The binder covered a helical surface of an ABC transporter ATPase from a Bacteroidota bacterium, where leucine, alanine and phenylalanine side chains lay among charged and polar ones. Every structure and every effect on binding described here was predicted by computation rather than measured.

Target sequence: MTKESIHQNFHPASKIWVYQSSREFTGTETEAIILLGDAFVEQWAAHGSKLKAGFNILYNRFVILIADESQAMASGCSIDSSVGLIRKIEGMFNLNLLDRMQVAYKFGGNILTTHLSDFESKLKEGILNADTIVFNILIQTLGELVNNWELPVKESWHQRLL

Starting design, a minibinder of 90 residues: SMSPEQKELMALRKFIMFAPKPYIAEKGMANFLYKMIRRMKVDEELAEEAIKLFIEVFGVKDPKLIEELKRKAKEAVKENEAEKARKALQ

Predicted structure:
Amino acid sequence: MTKESIHQNFHPASKIWVYQSSREFTGTETEAIILLGDAFVEQWAAHGSKLKAGFNILYNRFVILIADESQAMASGCSIDSSVGLIRKIEGMFNLNLLDRMQVAYKFGGNILTTHLSDFESKLKEGILNADTIVFNILIQTLGELVNNWELPVKESWHQRLL
Amino acid sequence: SMSPEQKELMALRKFIMFAPKPYIAEKGMANFLYKMIRRMKVDEELAEEAIKLFIEVFGVKDPKLIEELKRKAKEAVKENEAEKARKALQ
């Protein structure tokens, strides 16, 4: 499912979960992860009702799970099962998708990740700066993914590290 | 040492054995196999092994379902070959 296809099929208020990988997926890994995610969302349900959900990967690095809660709301059990999918992906491909201390940013035409402490050091040393583009993985809706996902440090929560 | 083809087969075997089964109902098996072959660019030789492993792992015994799985897999391989031919002309 492409970024444009997601926008066409889901309301902007749709809830999202973003999982950032510490490394880039290979093309083969991306295809396999999409196969698993699509199979999961096909049967994903809460309170006996199927969720209107989608699964996508951006930049061979970010796993995006989407639910339009207008028809059925995710439950604690349904959220637990989605985390189970993420852990299976981690185990199958030796990935880290749950590390909240990783910062993704654009540098030299590439997307890199580093530990939060190293990111702060690079900002203070001037290697990175207030105009560096970061990814705000704290977004909660599809509308935010479309409009407020890639931001300069100075316009994101990361500005506190300057 | 393992050839590139042997490495691809091993990766495909690991994927089939350990990843998809919890998420696939019987009604969806043929479509999943089709999508797997298409997305992972599985060629004809690997597809024959993938079908055998898929049937074994999922415990498929119904001859009609086995026939449908083989048909969908062959269809996916044919479409992969057509895509390769089309791109070679660009």
């Amino acid at each position: 499912m492409t970024k444009e296809s997601i926008h066409q099929n889901f309301h902007p208020a749709s809830k999202i979960w973003v999982y950032q990988s510490s490394r880039e997926f290979t093309g083969t890994e991306t295809e396999a992860i999409i196969l698993l995610g699509d199979a999961f969302v096909e049967q994903w349900a809460a309170h006996g009702s199927k969720l209107k959900a989608g699964f996508n990967i951006l930049y061979n690095r970010f796993v995006i799970l989407i639910a339009d809660e207008s028809q059925a709301m995710a439950s604690g059990c349904s959220i637990d099962s989605s985390v189970g999918l993420i852990r299976k992906i981690e185990g199958m491909f030796n990935l880290n998708l749950l590390d909240r201390m990783q910062v993704a940013y654009k540098f030299g035409g590439n997307i890199l990740t580093t530990h939060l402490s190293d990111f702060e050091s690079k900002l203070k040393e001037g290697i990175l700066n207030a105009d560096t583009i970061v990814f705000n993985i704290l977004i909660q809706t599809l509308g935010e993914l479309v409009n407020n996902w890639e931001l300069p440090v100075k316009e994101s929560w990361h500005q506190r590290l300057l | 040492s393992m050839s590139p083809e042997q490495k691809e087969l091993m990766a495909l075997r690991k994927f089939i054995m350990f990843a998809p089964k919890p998420y696939i109902a019987e009604k969806g098996m043929a479509n999943f196999l089709y999508k797997m072959i298409r997305r992972m660019k599985v060629d004809e030789e690997l597809a024959e092994e993938a079908i055998k492993l898929f049937i074994e792992v999922f415990g498929v015994k119904d001859p009609k379902l086995i026939e449908e799985l083989k048909r969908k897999a062959k269809e996916a391989v044919k479409e992969n070959e057509a895509e390769k031919a089309r791109k070679a002309l660009q």

At the start, the binder's first helix laid Phe15, Ala19 and Tyr23 along the target from Ala32 to Phe40. Its second helix gathered Phe32, Met36, Arg39 and Met40 around target Leu35. All mutations below were in the binder.

## Step 1: position 31

When Asn31 to Asp was introduced into the starting design, predicted binding improved. Neither side chain at this second-helix position kept contact with the target. Binder Pro20 gained a contact with target Leu36, so the benefit may have been indirect. The mutation was kept.

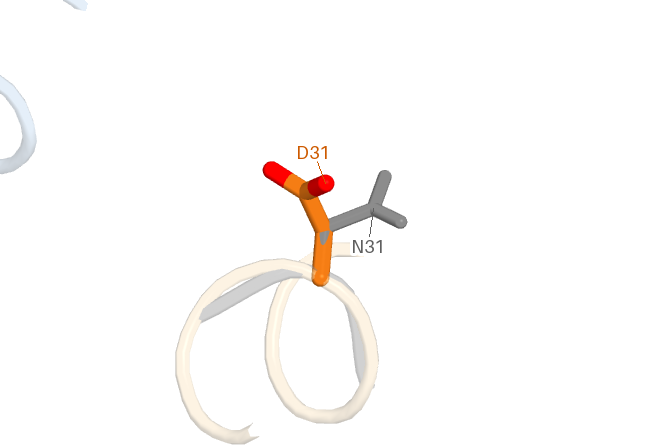
Asn31 to Asp, with the old side chain gray and the new one orange; target residues, otherwise blue, are too distant to appear. These views use one predicted model apiece and draw its polar contacts as dashes; the text counts only contacts that most of the models share.

## Step 2: positions 13, 15 and 28

The predicted affinity of the variant with Arg13 to Leu, Phe15 to Glu and Gly28 to Arg came out far ahead of the best design so far. Arg28, on the second helix, formed a salt bridge with target Glu42, which glycine could not offer. Phe15 had rested on target Ala32, Leu35 and Leu36, whereas Glu15 only grazed Met92. Position 13 had no lasting contact either way.

The binder shifted, bringing its Leu12 onto target Phe93 and its Ile16 onto target Ala32 and Leu35. Binder Lys14 and Phe18 lost their hydrogen bonds to target Met92 and Lys88, respectively. The new charge pair and nonpolar packing plausibly outweighed the losses, though no single mutation could be credited. All three were carried forward.

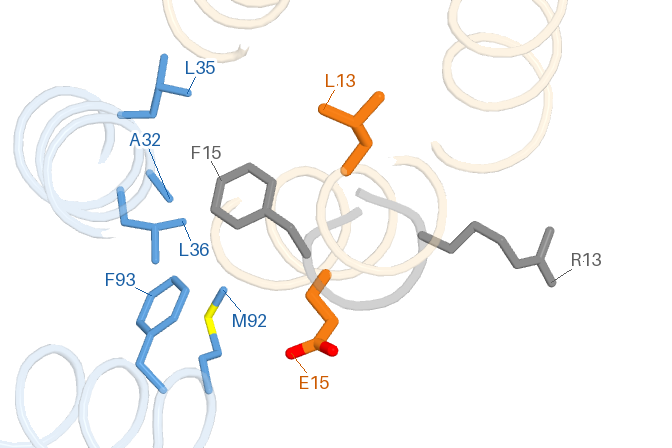
Phe15 to Glu and Arg13 to Leu, with target Ala32, Leu35, Leu36, Met92 and Phe93.

## Step 3: position 23

With Tyr23 to Phe, modelled binding was weaker than for the best design so far. Both rings lay against target Ala39, Phe40 and Gln43, although binder Ile16 lost touch with target Leu35. These contacts did not explain why the hydroxyl mattered. Tyr23 stayed.

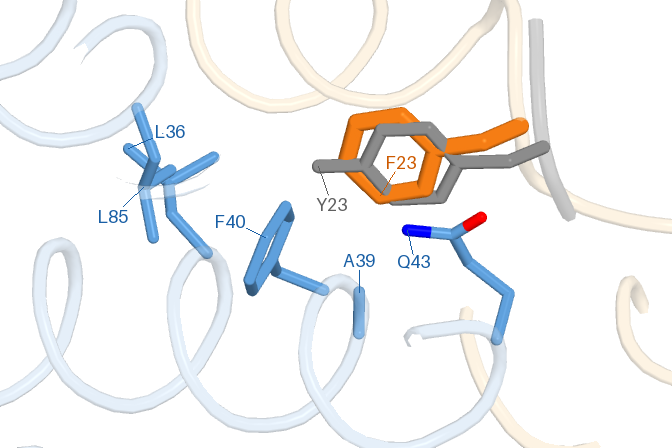
Tyr23 to Phe, with target Ala39, Phe40 and Gln43.

## Step 4: positions 15 and 32

Introducing Glu15 to Ser and Phe32 to Ala greatly weakened predicted binding, and both were dropped. Glu15 had only brushed target Met92, while Phe32 had covered target Ala39. The variant could not be placed reliably on the target, so the cause remained unclear.

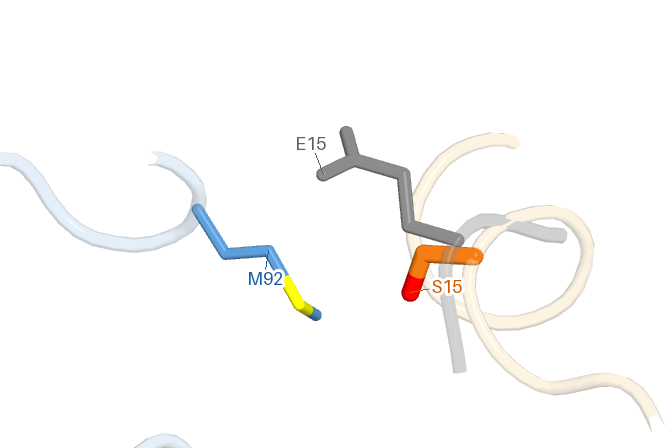
Glu15 to Ser, overlaid on the earlier design's pose, with target Met92.

## Step 5: positions 12 and 36

The variant with Leu12 to Ile and Met36 to His fell far behind in computed affinity and was discarded. Leu12 had touched target Phe93, and Met36 target Leu35, but now no dependable binding arrangement emerged. Isoleucine branches closer to the backbone and histidine is more polar than methionine, so either could have disturbed the nonpolar fit.

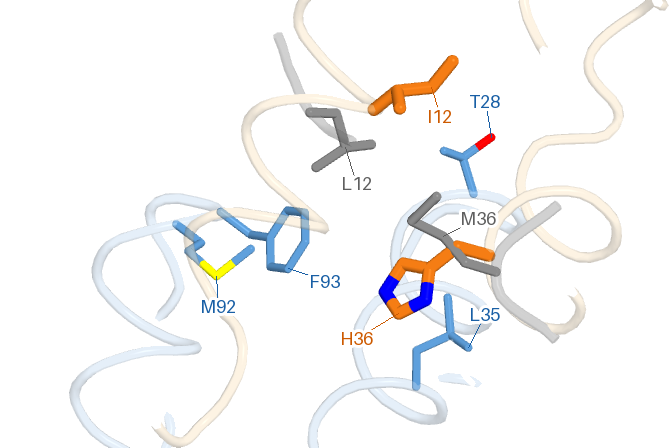
Leu12 to Ile and Met36 to His, overlaid on the earlier pose, with target Thr28, Leu35, Met92 and Phe93.

## Step 6: positions 23, 28 and 40

With Tyr23 to Gln, Arg28 to Asn and Met40 to Asn, predicted binding was far weaker. Polar amides replaced the ring on target Phe40, the charge paired with target Glu42, and the methionine against target Glu31, Ala32 and Leu35. The binder's placement became uncertain, and the effects could not be separated. None was kept.

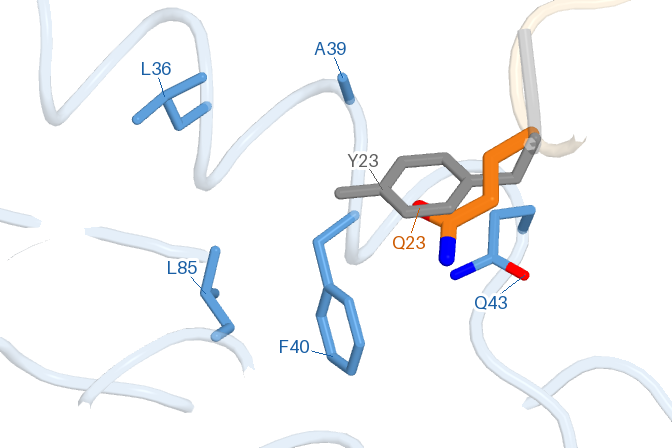
Tyr23 to Gln, overlaid on the earlier pose, with target Ala39, Phe40 and Gln43.

## Step 7: position 28

When Arg28 to Glu was introduced alone, modelled binding weakened sharply. The salt bridge to target Glu42 disappeared, and Glu28 found no steady partner. Putting a negative charge near another probably added repulsion to that loss. Arg28 stayed.

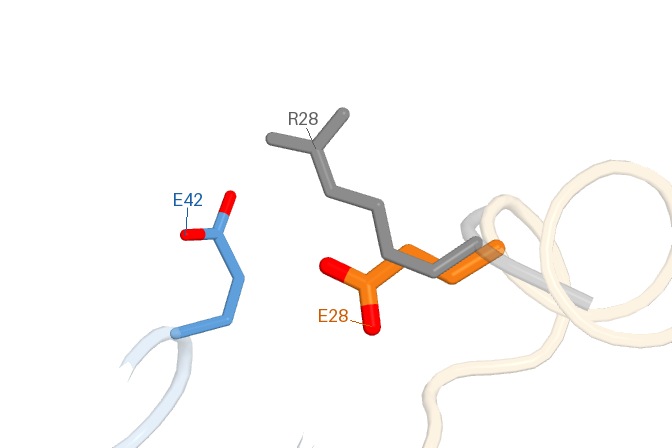
Arg28 to Glu, with target Glu42.

## Step 8: position 28

The predicted affinity of the Arg28 to Leu variant came out far behind the best design so far. Leucine could not pair with the charge of target Glu42, and the binder had no clear placement. This design therefore seemed to depend on the salt bridge, since even an uncharged replacement was costly. The mutation was dropped.

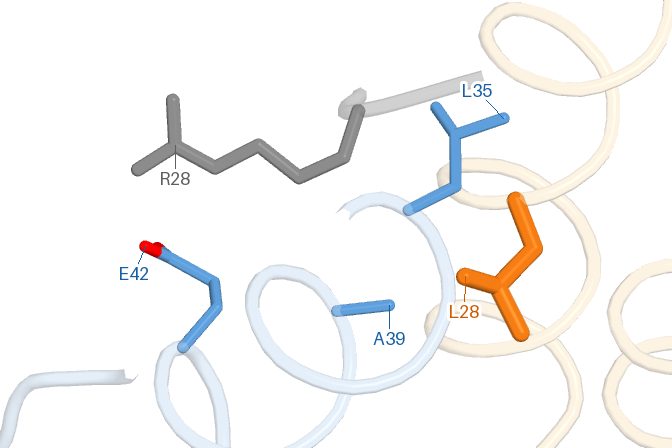
Arg28 to Leu, overlaid on the earlier pose, with target Leu35, Ala39 and Glu42.

## Step 9: positions 19 and 20

With Ala19 to Ile and Pro20 to Ala, computed binding came out stronger. Ala19 had reached only target Lys88, while the larger Ile19 also met Leu36 and Met92. Ala20 touched target Leu36 more lightly than proline had. Along the same helix, binder Glu15 and Ile16 settled against target Met92, and binder Tyr23 reached target Leu85.

Isoleucine probably filled a nonpolar gap, and removing proline may have eased the helix, but neither was tested alone. Both joined the best design so far, in which Arg28 lay against target Glu42 without a salt bridge.

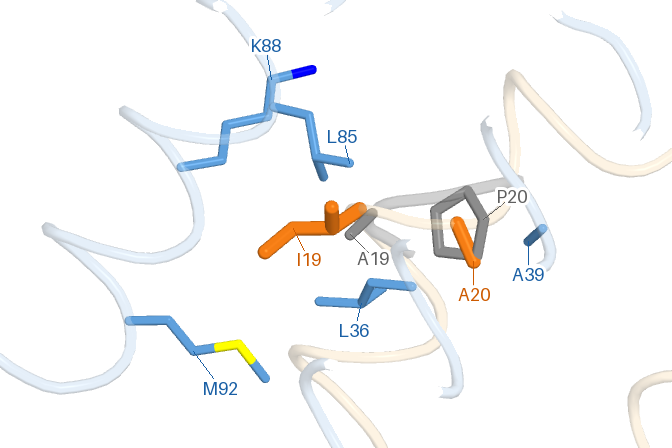
Ala19 to Ile and Pro20 to Ala, with target Leu36, Ala39, Leu85, Lys88 and Met92.

## Step 10: positions 20, 23 and 39

Introducing Ala20 to Met, Tyr23 to Val and Arg39 to Val greatly weakened predicted binding. Met20 reached target Leu36 and Ala39, but Val23 kept only target Gln43, giving up Ala39, Phe40 and Leu85. Val39 still touched target Glu31 but lost the salt bridge to it and the contacts with Ile34 and Leu35. The missing tyrosine ring was a plausible, unproven cause. None was kept.

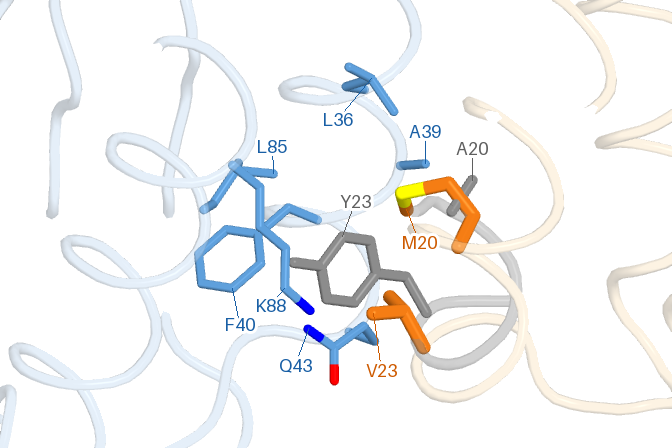
Tyr23 to Val and Ala20 to Met, with target Leu36, Ala39, Phe40, Gln43 and Leu85.

## Step 11: positions 28, 32 and 39

The variant with Arg28 to Gln, Phe32 to Ala and Arg39 to Ala came out about even in computed affinity and was not adopted. Gln28 hardly met target Glu42, Ala32 of the binder fell short of target Ala39, and binder Ala39 retained only target Leu35. Phe32 to Ala had been part of a large loss in step 4, so the better-packed first helix may have made these second-helix contacts less necessary.

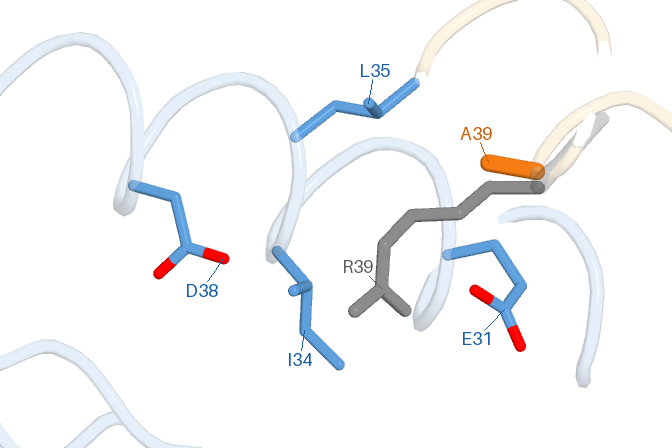
Arg39 to Ala, with target Glu31, Ile34, Leu35 and Asp38.

## Step 12: position 39

With Arg39 to Ile, predicted binding about equalled that of the best design so far. Ile39 touched only target Glu31, with no salt bridge. Binder Lys41 paired with that glutamate instead, and binder Lys35 with target Asp38, which may have compensated. Arg39 stayed.

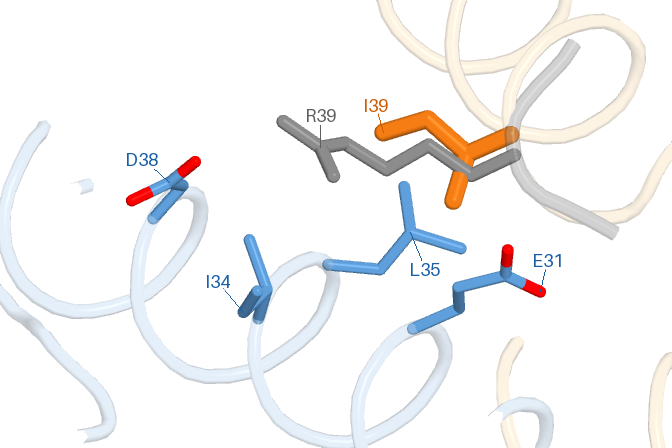
Arg39 to Ile, with target Glu31, Ile34, Leu35 and Asp38.

## Step 13: position 28

When Arg28 to Asn was introduced alone, modelled binding was essentially unchanged. The contact with target Glu42 vanished and nothing replaced it. Set beside steps 7 and 8, this suggested that arginine mattered much less once Ile19 and Ala20 were present, though the replacements differed. The mutation was not kept.

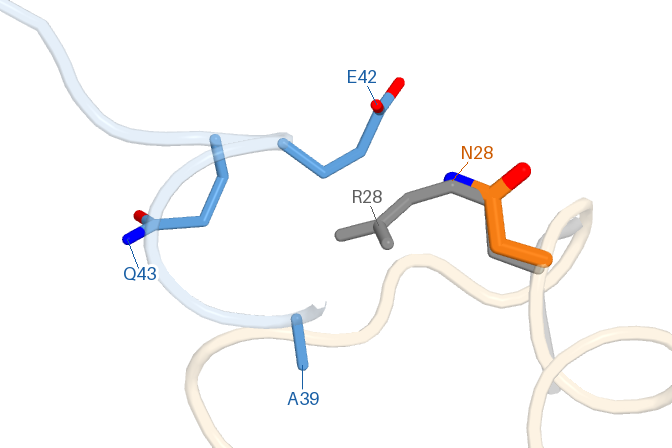
Arg28 to Asn, with target Ala39, Glu42 and Gln43.

## Step 14: positions 15, 32 and 39

The variant with Glu15 to Thr, Phe32 to Tyr and Arg39 to Tyr came out roughly level in predicted affinity. Thr15 still met target Met92. Tyr32 kept target Ala39, and added packing and a backbone hydrogen bond with target Leu35. Tyr39 covered the same residues as arginine but lost the salt bridge to target Glu31. Gains and losses may have cancelled, and the variant was set aside.

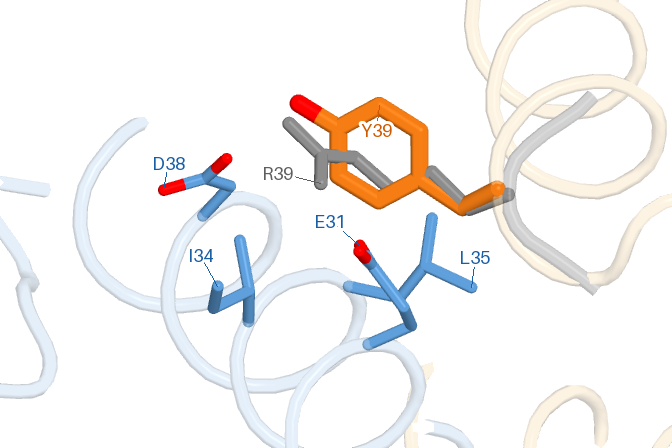
Arg39 to Tyr, with target Glu31, Ile34, Leu35 and Asp38.

## Step 15: positions 12, 24 and 28

With Leu12 to Phe, Ile24 to His and Arg28 to Leu, computed binding was weaker. Phe12 reached target Thr28 and Met92 as well as Phe93. His24, in the loop, lost target Ala39, and Leu28 traded target Glu42 for Asp38 and Ala39. Binder Ile16, Phe32 and Met36 came away from target Ala32, Ala39 and Leu35, respectively, suggesting that the new contacts displaced a better fit. All three were dropped.

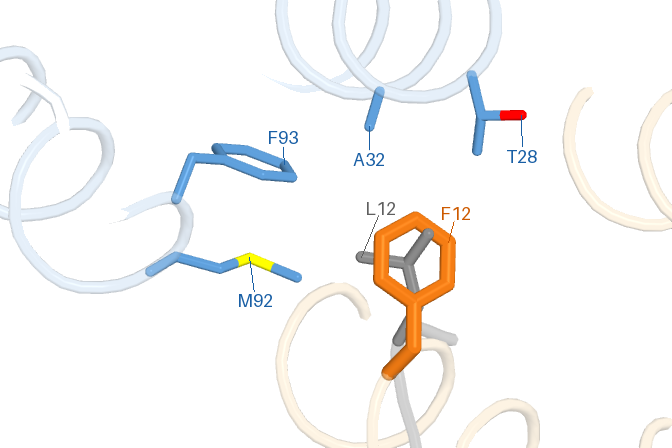
Leu12 to Phe, with target Thr28, Ala32, Met92 and Phe93.

## Step 16: positions 36 and 39

Introducing Met36 to Leu and Arg39 to Leu left predicted binding much as it was. Leu36 of the binder only skimmed target Leu35, and Leu39 kept target Glu31 and Leu35 without the salt bridge. A new bridge from binder Lys35 to target Asp38 perhaps made up the difference. Neither mutation was adopted.

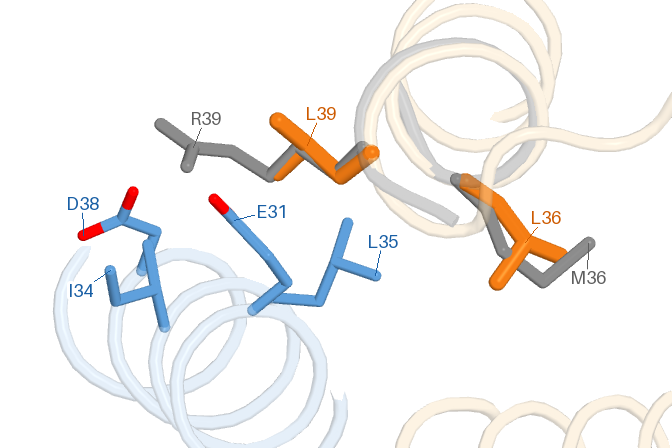
Arg39 to Leu and Met36 to Leu, with target Glu31, Ile34, Leu35 and Asp38.

## Step 17: positions 28, 34 and 40

The modelled affinity of the variant with Arg28 to Asn, Tyr34 to Lys and Met40 to Gln came out about even. Asn28 again lost target Glu42, and binder position 34 stayed clear of the interface. Gln40 exchanged packing against target Glu31, Ala32 and Leu35 for a hydrogen bond to the backbone of target Thr28, apparently a fair trade. The variant was not kept.

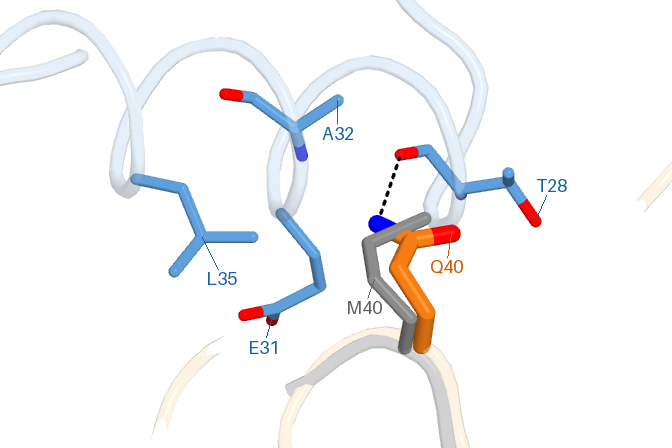
Met40 to Gln, with target Thr28, Glu31, Ala32 and Leu35.

## Step 18: position 40

With Met40 to Leu, predicted binding was about equal to that of the best design so far. The shorter leucine kept target Leu35 but lost Glu31 and Ala32, which suggested that those contacts added little. Met40 stayed.

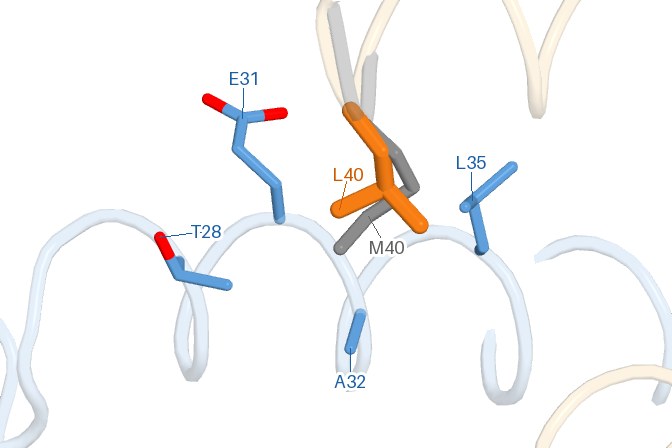
Met40 to Leu, with target Thr28, Glu31, Ala32 and Leu35.

## What the predictions favored

The best design overall came from step 9: SMSPEQKELMALLKEIMFIAKPYIAEKRMADFLYKMIRRMKVDEELAEEAIKLFIEVFGVKDPKLIEELKRKAKEAVKENEAEKARKALQ

It carried Arg13 to Leu, Phe15 to Glu, Ala19 to Ile, Pro20 to Ala, Gly28 to Arg and Asn31 to Asp. Its predicted binding was far better than the starting design's, and its interface was modelled with confidence.

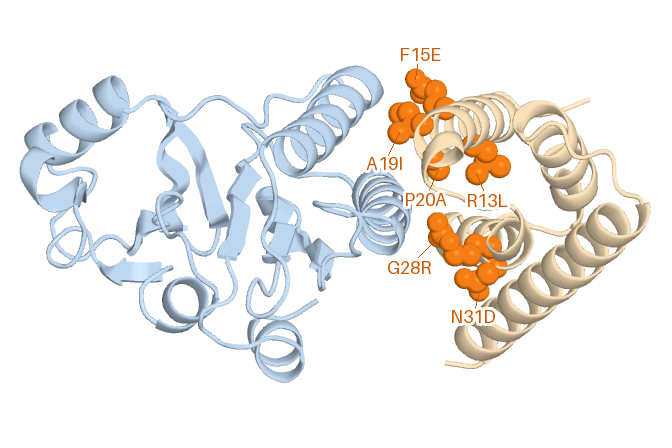
The final complex, with the target pale blue, the binder pale orange, and side chains that differ from the start as orange spheres.

The predictions favored a first helix with nonpolar side chains fitted to the target's hydrophobic patch: Leu12 on target Phe93, Ile16 on target Ala32 and Met92, and Ile19, beside Ala20, on target Leu36, Lys88 and Met92. Position 23 did best as tyrosine, against target Ala39, Phe40, Gln43 and Leu85. Every variant that replaced Tyr23 or Leu12 fared worse, although only Tyr23 to Phe was tested alone.

The second helix covered target Leu35 and its neighbors, and was tolerant after step 9. Binder position 32 accepted alanine or tyrosine, position 39 small, aliphatic or aromatic side chains, and position 40 leucine or glutamine, often alongside other mutations. Arginine was the safest choice at position 28, facing target Glu42, though asparagine served as well in the later design. The predictions argued against an acid there, against giving up Tyr23 and, less certainly, against changing Leu12 or putting histidine in place of binder Ile24 or Met36.